Side-chain changes in a nanobody directed at a Eubacteriales RNA-binding protein

The starting design was a 126-residue nanobody that met its target, an RNA-binding protein from Eubacteriales, through the CDR2 and CDR3 loops. All structures and effects described here came from computation, not experiment.

Target sequence: MKNHIMTLNNDCFTLIKNGMKTIEMRLYDEKRKTVLKGDYITFINNGNCKNHLKVKVLEIYKYKNFNDLYKKFNKIKLGYSYDDFAAPDDMEQYYSKEDIKRYGVVGIEIKVVNE

Starting nanobody, numbered sequentially along the chain: EVQLLESGGGLVQAGDSLRLSCAASGRTFSIKAMGWFRQAPGKEREFVAAIILRNGRTYYADSVKGRFTISRDNAKNTVYLQMNSLKPEDTAIYYCAASRDFDPLDLTDEVGYDYWGQGTQVTVSS

The predicted pose of the binder on its target:
Amino acid sequence: MKNHIMTLNNDCFTLIKNGMKTIEMRLYDEKRKTVLKGDYITFINNGNCKNHLKVKVLEIYKYKNFNDLYKKFNKIKLGYSYDDFAAPDDMEQYYSKEDIKRYGVVGIEIKVVNE
Amino acid sequence: EVQLLESGGGLVQAGDSLRLSCAASGRTFSIKAMGWFRQAPGKEREFVAAIILRNGRTYYADSVKGRFTISRDNAKNTVYLQMNSLKPEDTAIYYCAASRDFDPLDLTDEVGYDYWGQGTQVTVSS
Repeated sequence: MKNHIMTLNNDCFTLIKNGMKTIEMRLYDEKRKTVLKGDYITFINNGNCKNHLKVKVLEIYKYKNFNDLYKKFNKIKLGYSYDDFAAPDDMEQYYSKEDIKRYGVVGIEIKVVNE
Repeated sequence: EVQLLESGGGLVQAGDSLRLSCAASGRTFSIKAMGWFRQAPGKEREFVAAIILRNGRTYYADSVKGRFTISRDNAKNTVYLQMNSLKPEDTAIYYCAASRDFDPLDLTDEVGYDYWGQGTQVTVSS
């Protein structure tokens, strides 16, 4: 079992810490391909005093694009509130259309480990 | 092995501009992103800017948006930080960093970077 280091913005970090967001969304690039079910991820909060949070990987879901991923999960699990309109194009603030097509996307199902 | 060498630091007045350079050498084919961090006296090192080398997308800390521009010259394995409208709070040692990761969510914290320069001092007097 490996422990992977990844970072999050404060909003996503907080939502994972409180159990609302259970699916982390990334490109399925070479680094994310090394993340396996049963591994751990330590998330660094890059927006607030460099806090960190450890999670266990419960499952890995691969899709061609975020449109397909968004169809499979309740938007709360993806990190939206009930007031939000969950648009897959929101992920384009991070990832270009070219890279989404090149790599595909992954939903990483996670559970916070206490301590 | 990758080595990073910063240059272009110095002492300037508030409102001035300054351009930093960072040249990468060694096994640079593995580098997918480069960035700048800074550390003011008594503070933690903080993210300034990053650029994805393959597609040129850029990311900035809120404190520098609109004033700083990161750019690249892939032929020279060099990135630049153009710093305009400098303020005394921009005073810091500026570090170049390089990463084998290109995910921008991983590139706004120092833990996302594999290689570091020694830093160049920028001092902005009022």

CDR3 set Asp101, Asp103 and Asp106 against a basic patch formed by target Arg26, Lys31 and Arg32, with Pro104 and Leu105 beside target Tyr94. CDR2 lay along the target from Glu92 to Arg102. Each round changed the best design so far, called the parent.

Round 1 changed aspartate 103 to serine and leucine 105 to tyrosine, and the variant underperformed badly in silico. Asp103 had formed salt bridges with target Arg26 and Arg32, while Leu105 had rested against target Arg26 and Tyr94. The variant could not be placed reliably. Serine removed the charge and tyrosine added a rigid ring, either of which might have been responsible.

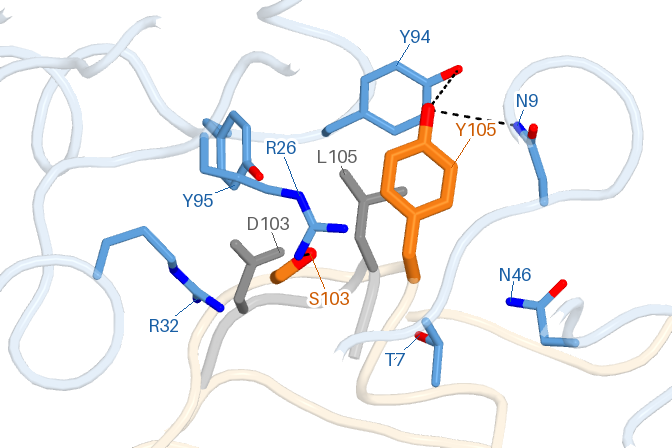
Binder changes Asp103 to Ser and Leu105 to Tyr near target Arg26, Arg32 and Tyr94, with old side chains gray, new ones orange and target residues blue. Only one of the repeated predictions is pictured each time, with dashes for its possible hydrogen bonds; a bond that most other predictions lack is treated as absent in the text.

In round 2, phenylalanine 102 to aspartate with leucine 105 to proline was expected to reduce affinity sharply. Phe102 had lain against target Leu27, Asp29 and Tyr103, and no dependable binding mode remained. An aspartate there might have repelled Asp29, and proline might have distorted the backbone that hydrogen-bonded to target Thr7.

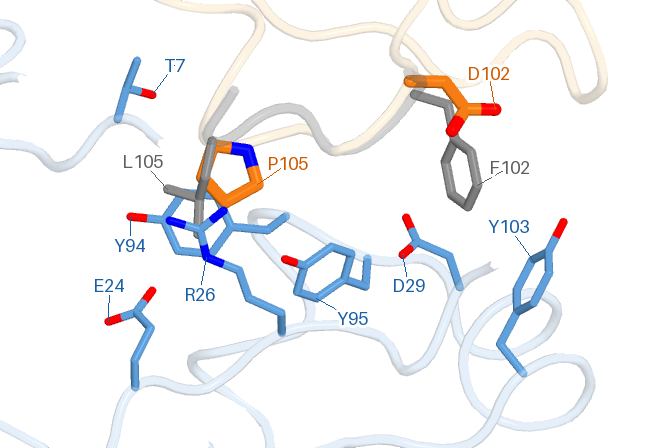
Binder changes Phe102 to Asp and Leu105 to Pro near target Thr7, Asp29 and Tyr103.

Round 3 combined tyrosine 59 to serine with proline 104 to aspartate and greatly underperformed in silico. Tyr59 had hydrogen-bonded to the backbone of target Tyr94, and Pro104 had nestled against target Tyr94 and Tyr95. The variant's position was uncertain. Serine was probably too short, and aspartate a poor partner for the aromatic rings.

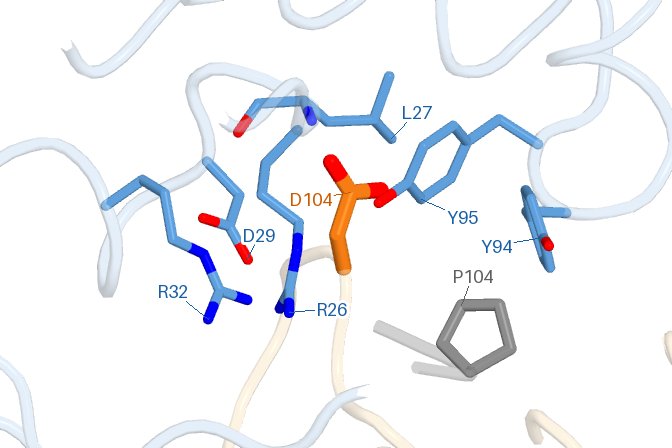
Binder Pro104 to Asp near target Tyr94 and Tyr95, with the variant overlaid on the parent's pose.

Aspartate 101 to glutamine and phenylalanine 102 to tyrosine, in round 4, were expected to reduce affinity substantially. Asp101 had paired with target Lys31 and Arg32, and the variant yielded no trustworthy complex. Lost charge was a plausible cause, although the added hydroxyl at binder position 102 could also have contributed.

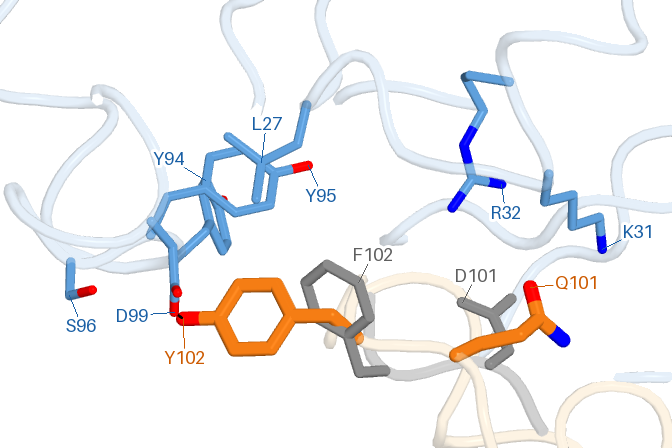
Binder changes Asp101 to Gln and Phe102 to Tyr near target Leu27, Lys31 and Arg32.

Round 5 introduced aspartate 101 to tryptophan and aspartate 103 to asparagine, which underperformed heavily in silico. Both changes removed carboxylates facing target Arg32 and its basic neighbours, and the binding mode was left unresolved. Asparagine retains the shape of aspartate but cannot form a salt bridge, while tryptophan is both neutral and bulky.

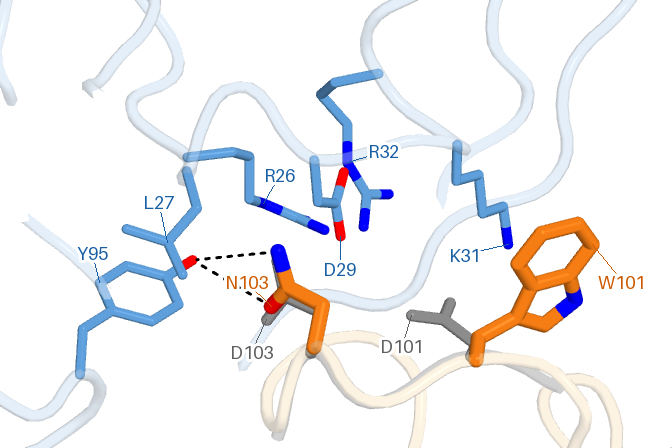
Binder changes Asp101 to Trp and Asp103 to Asn near target Arg26, Lys31 and Arg32.

In round 6, threonine 108 to valine with aspartate 109 to histidine was expected to enhance affinity, and this variant became the parent. Val108 rested against target Asn46, to which threonine had hydrogen-bonded. His109 reached target Thr7, Ile44 and Cys49, where aspartate had met only Asn46. The binder's Leu105 backbone gained a hydrogen bond to Asn46, while its Glu110 lost a salt bridge with target Lys50. Broader packing on this uncharged surface may have outweighed the polar losses.

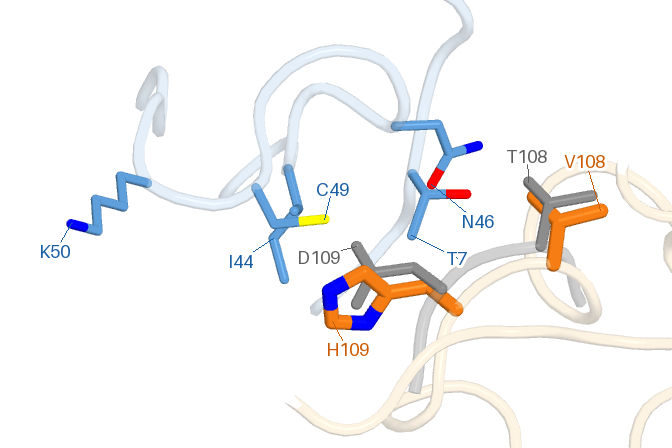
Binder changes Thr108 to Val and Asp109 to His near target Thr7, Ile44, Asn46 and Cys49.

Round 7, arginine 57 to serine with valine 111 to leucine, underperformed the new parent in silico. Arg57 had hydrogen-bonded to the backbone of target Glu92 and Gln93, whereas serine, probably too short, made no lasting contact. Leu111 kept valine's contact with target Ile44 but not that with Ile5.

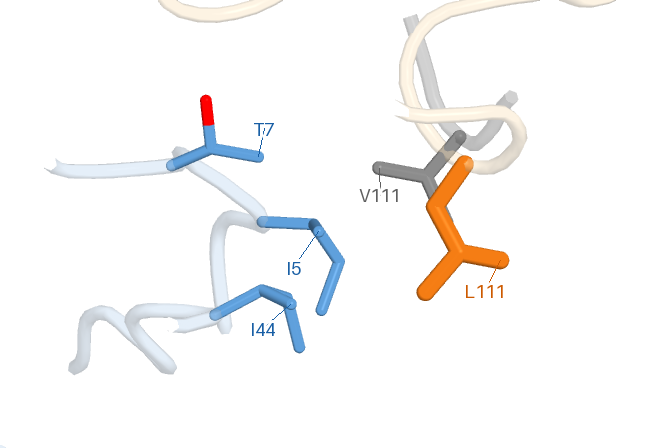
Binder Val111 to Leu beside target Ile5, Thr7 and Ile44.

Round 8 changed proline 104 to valine and leucine 105 to methionine, with a large expected reduction in affinity. Val104 still touched target Tyr94 but lost Tyr95. Met105 preserved leucine's contacts except the backbone hydrogen bond to target Asn46. These modest differences did not fully explain the drop, though proline may also have held the loop in shape.

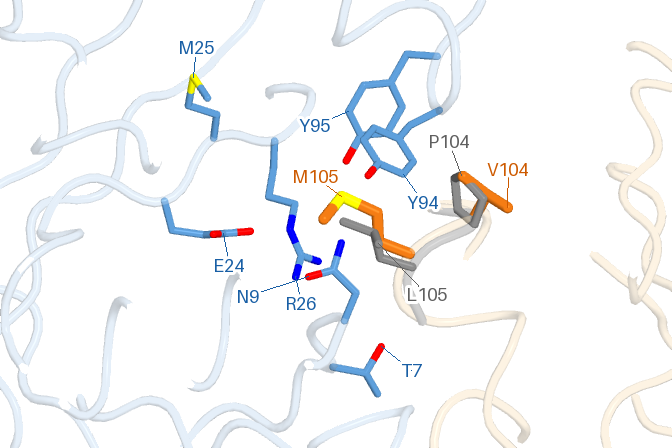
Binder changes Pro104 to Val and Leu105 to Met near target Arg26, Tyr94 and Tyr95.

Leucine 105 to isoleucine and valine 111 to tyrosine together underperformed in silico in round 9. Ile105 stayed against target Arg26 and Tyr94 but lost the backbone bond to Asn46, and Tyr111 met target Ile44 without Ile5. Binder Arg57 also lost its bond to target Gln93. The larger residue at position 111 again brought no new contact.

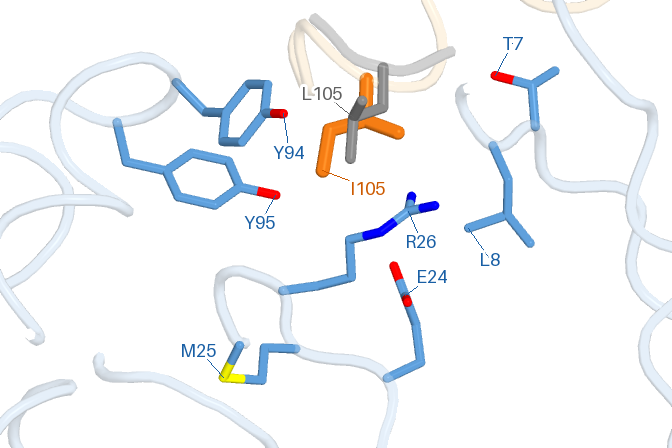
Binder Leu105 to Ile near target Thr7, Arg26 and Tyr94.

In round 10, arginine 54 to tyrosine with aspartate 103 to asparagine was expected to reduce affinity markedly. Arg54 had formed salt bridges with target Glu98 and Asp99, and Asp103 with target Arg26 and Arg32. No reliable arrangement emerged, perhaps because both loops had lost complementary charges.

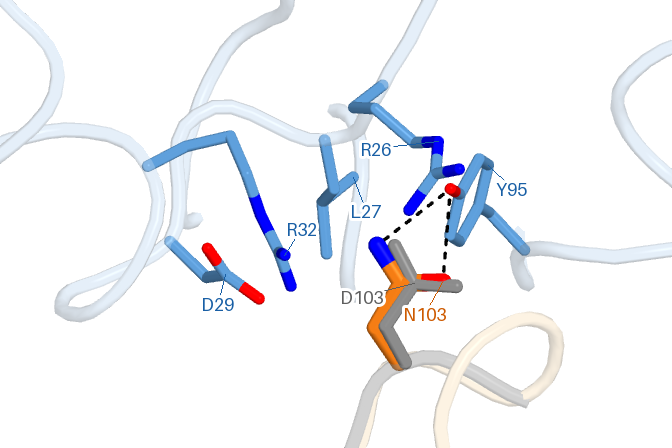
Binder Asp103 to Asn near target Arg26, Arg32 and Tyr95.

Round 11 paired phenylalanine 102 to glutamine with leucine 105 to lysine, outperformed in silico and supplied the next parent. Gln102 gave up target Leu27 but stayed against Asp29 and Tyr103, adding a hydrogen bond to the latter. Lys105 kept leucine's packing and backbone bond to target Thr7, though not the bond to Asn46. It also formed a salt bridge with target Glu24 and a hydrogen bond to the Met25 backbone. Its long chain apparently stood in for leucine while delivering a charge to Glu24, despite the nearby target Arg26. Elsewhere, binder Asp106 exchanged its salt bridge with target Lys31 for contact with Met6, and binder His109 shifted from Thr7 to Asn46.

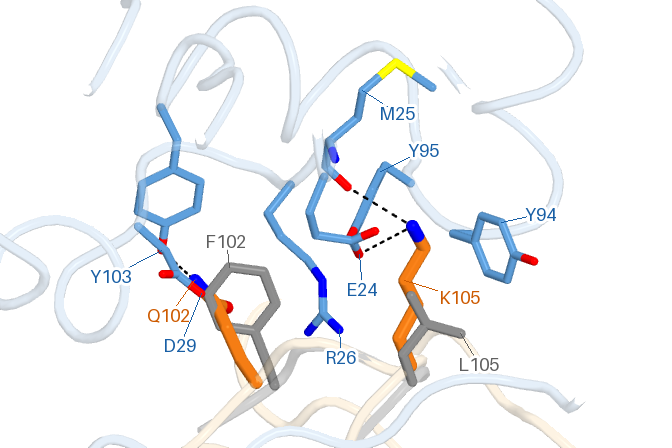
Binder changes Phe102 to Gln and Leu105 to Lys near target Glu24, Met25, Arg26 and Tyr103.

Round 12 brought tyrosine 59 to asparagine and aspartate 101 to serine, which underperformed this parent by a wide margin in silico. Asn59 lost the bond to the target Tyr94 backbone, and Ser101 only grazed target Lys31 and Arg32, where aspartate had made salt bridges. Binder Lys32 and Asn55 also lost their links to target Glu30 and Asp99, respectively. Binder Asp106 regained Lys31, but this apparently did not compensate.

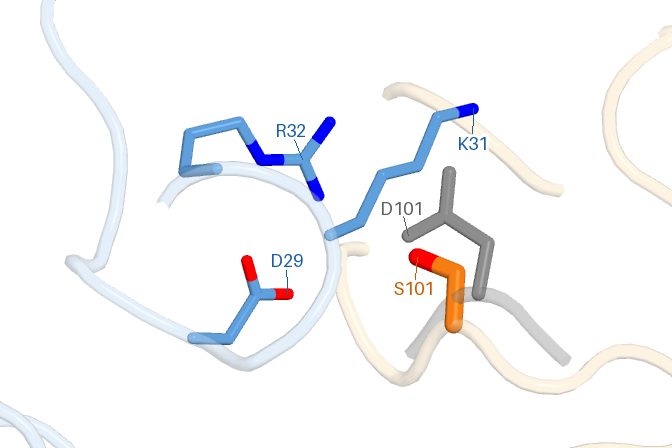
Binder Asp101 to Ser beside target Asp29, Lys31 and Arg32.

Aspartate 101 to asparagine with aspartate 106 to glutamine, in round 13, was expected to reduce affinity severely. Asp106 had paired with target Arg26 and Arg32 and hydrogen-bonded to the Thr7 backbone. The variant had no well-defined placement, suggesting that neutral amides could not replace this pair of acids.

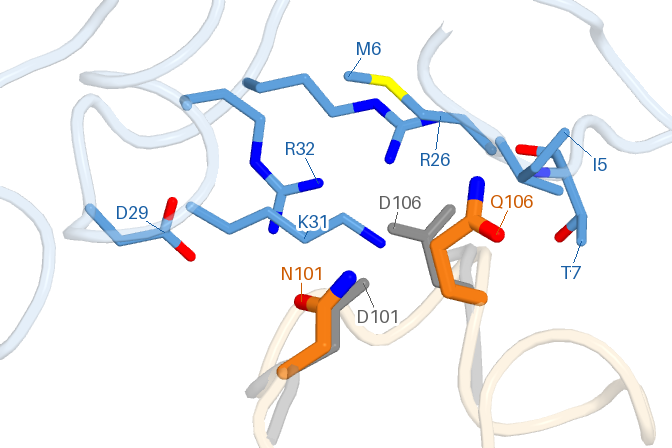
Binder changes Asp101 to Asn and Asp106 to Gln near target Arg26, Lys31 and Arg32, overlaid on the parent's pose.

Round 14 changed aspartate 103 to leucine and aspartate 106 to valine, and underperformed drastically in silico. Both acids had engaged target Arg26 and Arg32, and Asp103 had also hydrogen-bonded to target Tyr95. No credible complex resulted, plausibly because hydrocarbon side chains left those arginines without partners.

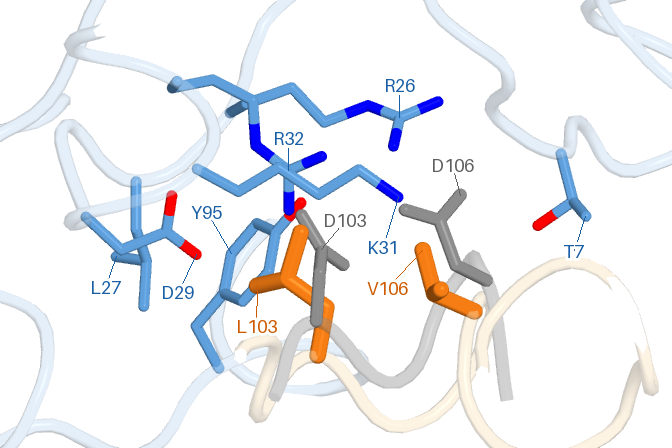
Binder changes Asp103 to Leu and Asp106 to Val near target Arg26, Arg32 and Tyr95.

In round 15, tyrosine 59 to phenylalanine with aspartate 106 to lysine was expected to reduce affinity greatly. Phenylalanine lacked the hydroxyl for bonding to the target Tyr94 backbone, and lysine put a positive charge where aspartate had faced target Arg26 and Arg32. The variant's orientation remained uncertain, with repulsion a likely contributor.

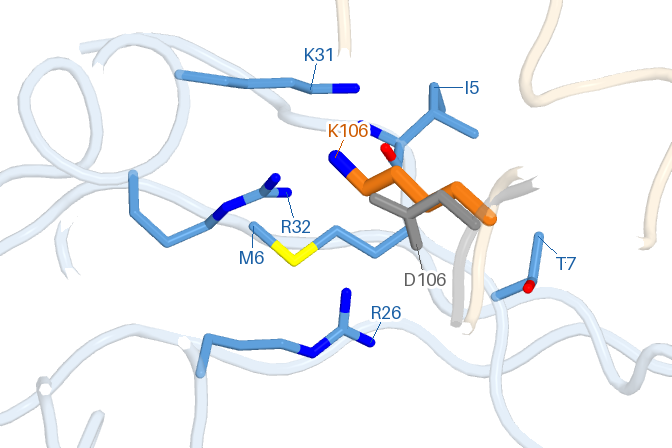
Binder Asp106 to Lys near target Thr7, Arg26 and Arg32, overlaid on the parent's pose.

The round 11 design, carrying Gln102, Lys105, Val108 and His109, was the best overall. It far outperformed the starting design in silico, and its interface was predicted with confidence.

Final sequence: EVQLLESGGGLVQAGDSLRLSCAASGRTFSIKAMGWFRQAPGKEREFVAAIILRNGRTYYADSVKGRFTISRDNAKNTVYLQMNSLKPEDTAIYYCAASRDQDPKDLVHEVGYDYWGQGTQVTVSS

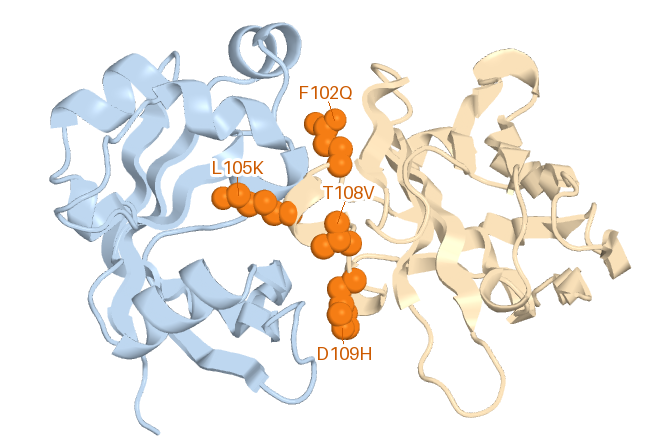
The final complex, with the target pale blue, the binder pale orange and side chains differing from the start as orange spheres.

Because changes always came in pairs, individual contributions remained inferences. The predictions favored aspartates at binder positions 101, 103 and 106 against target Arg26, Lys31 and Arg32. They favored keeping Pro104 against target Tyr94 and Tyr95, and Arg57 and Tyr59 for hydrogen bonds to the target backbone. A neutral amide at binder position 102, bonding to target Tyr103, did well alongside a lysine at 105 reaching target Glu24. Val108 with His109 suited the surface around target Asn46 and Cys49. The predictions weighed against neutralizing or reversing the binder's acidic cluster, shortening its side chains at 57 or 59, replacing Arg54 or Pro104, and enlarging Val111.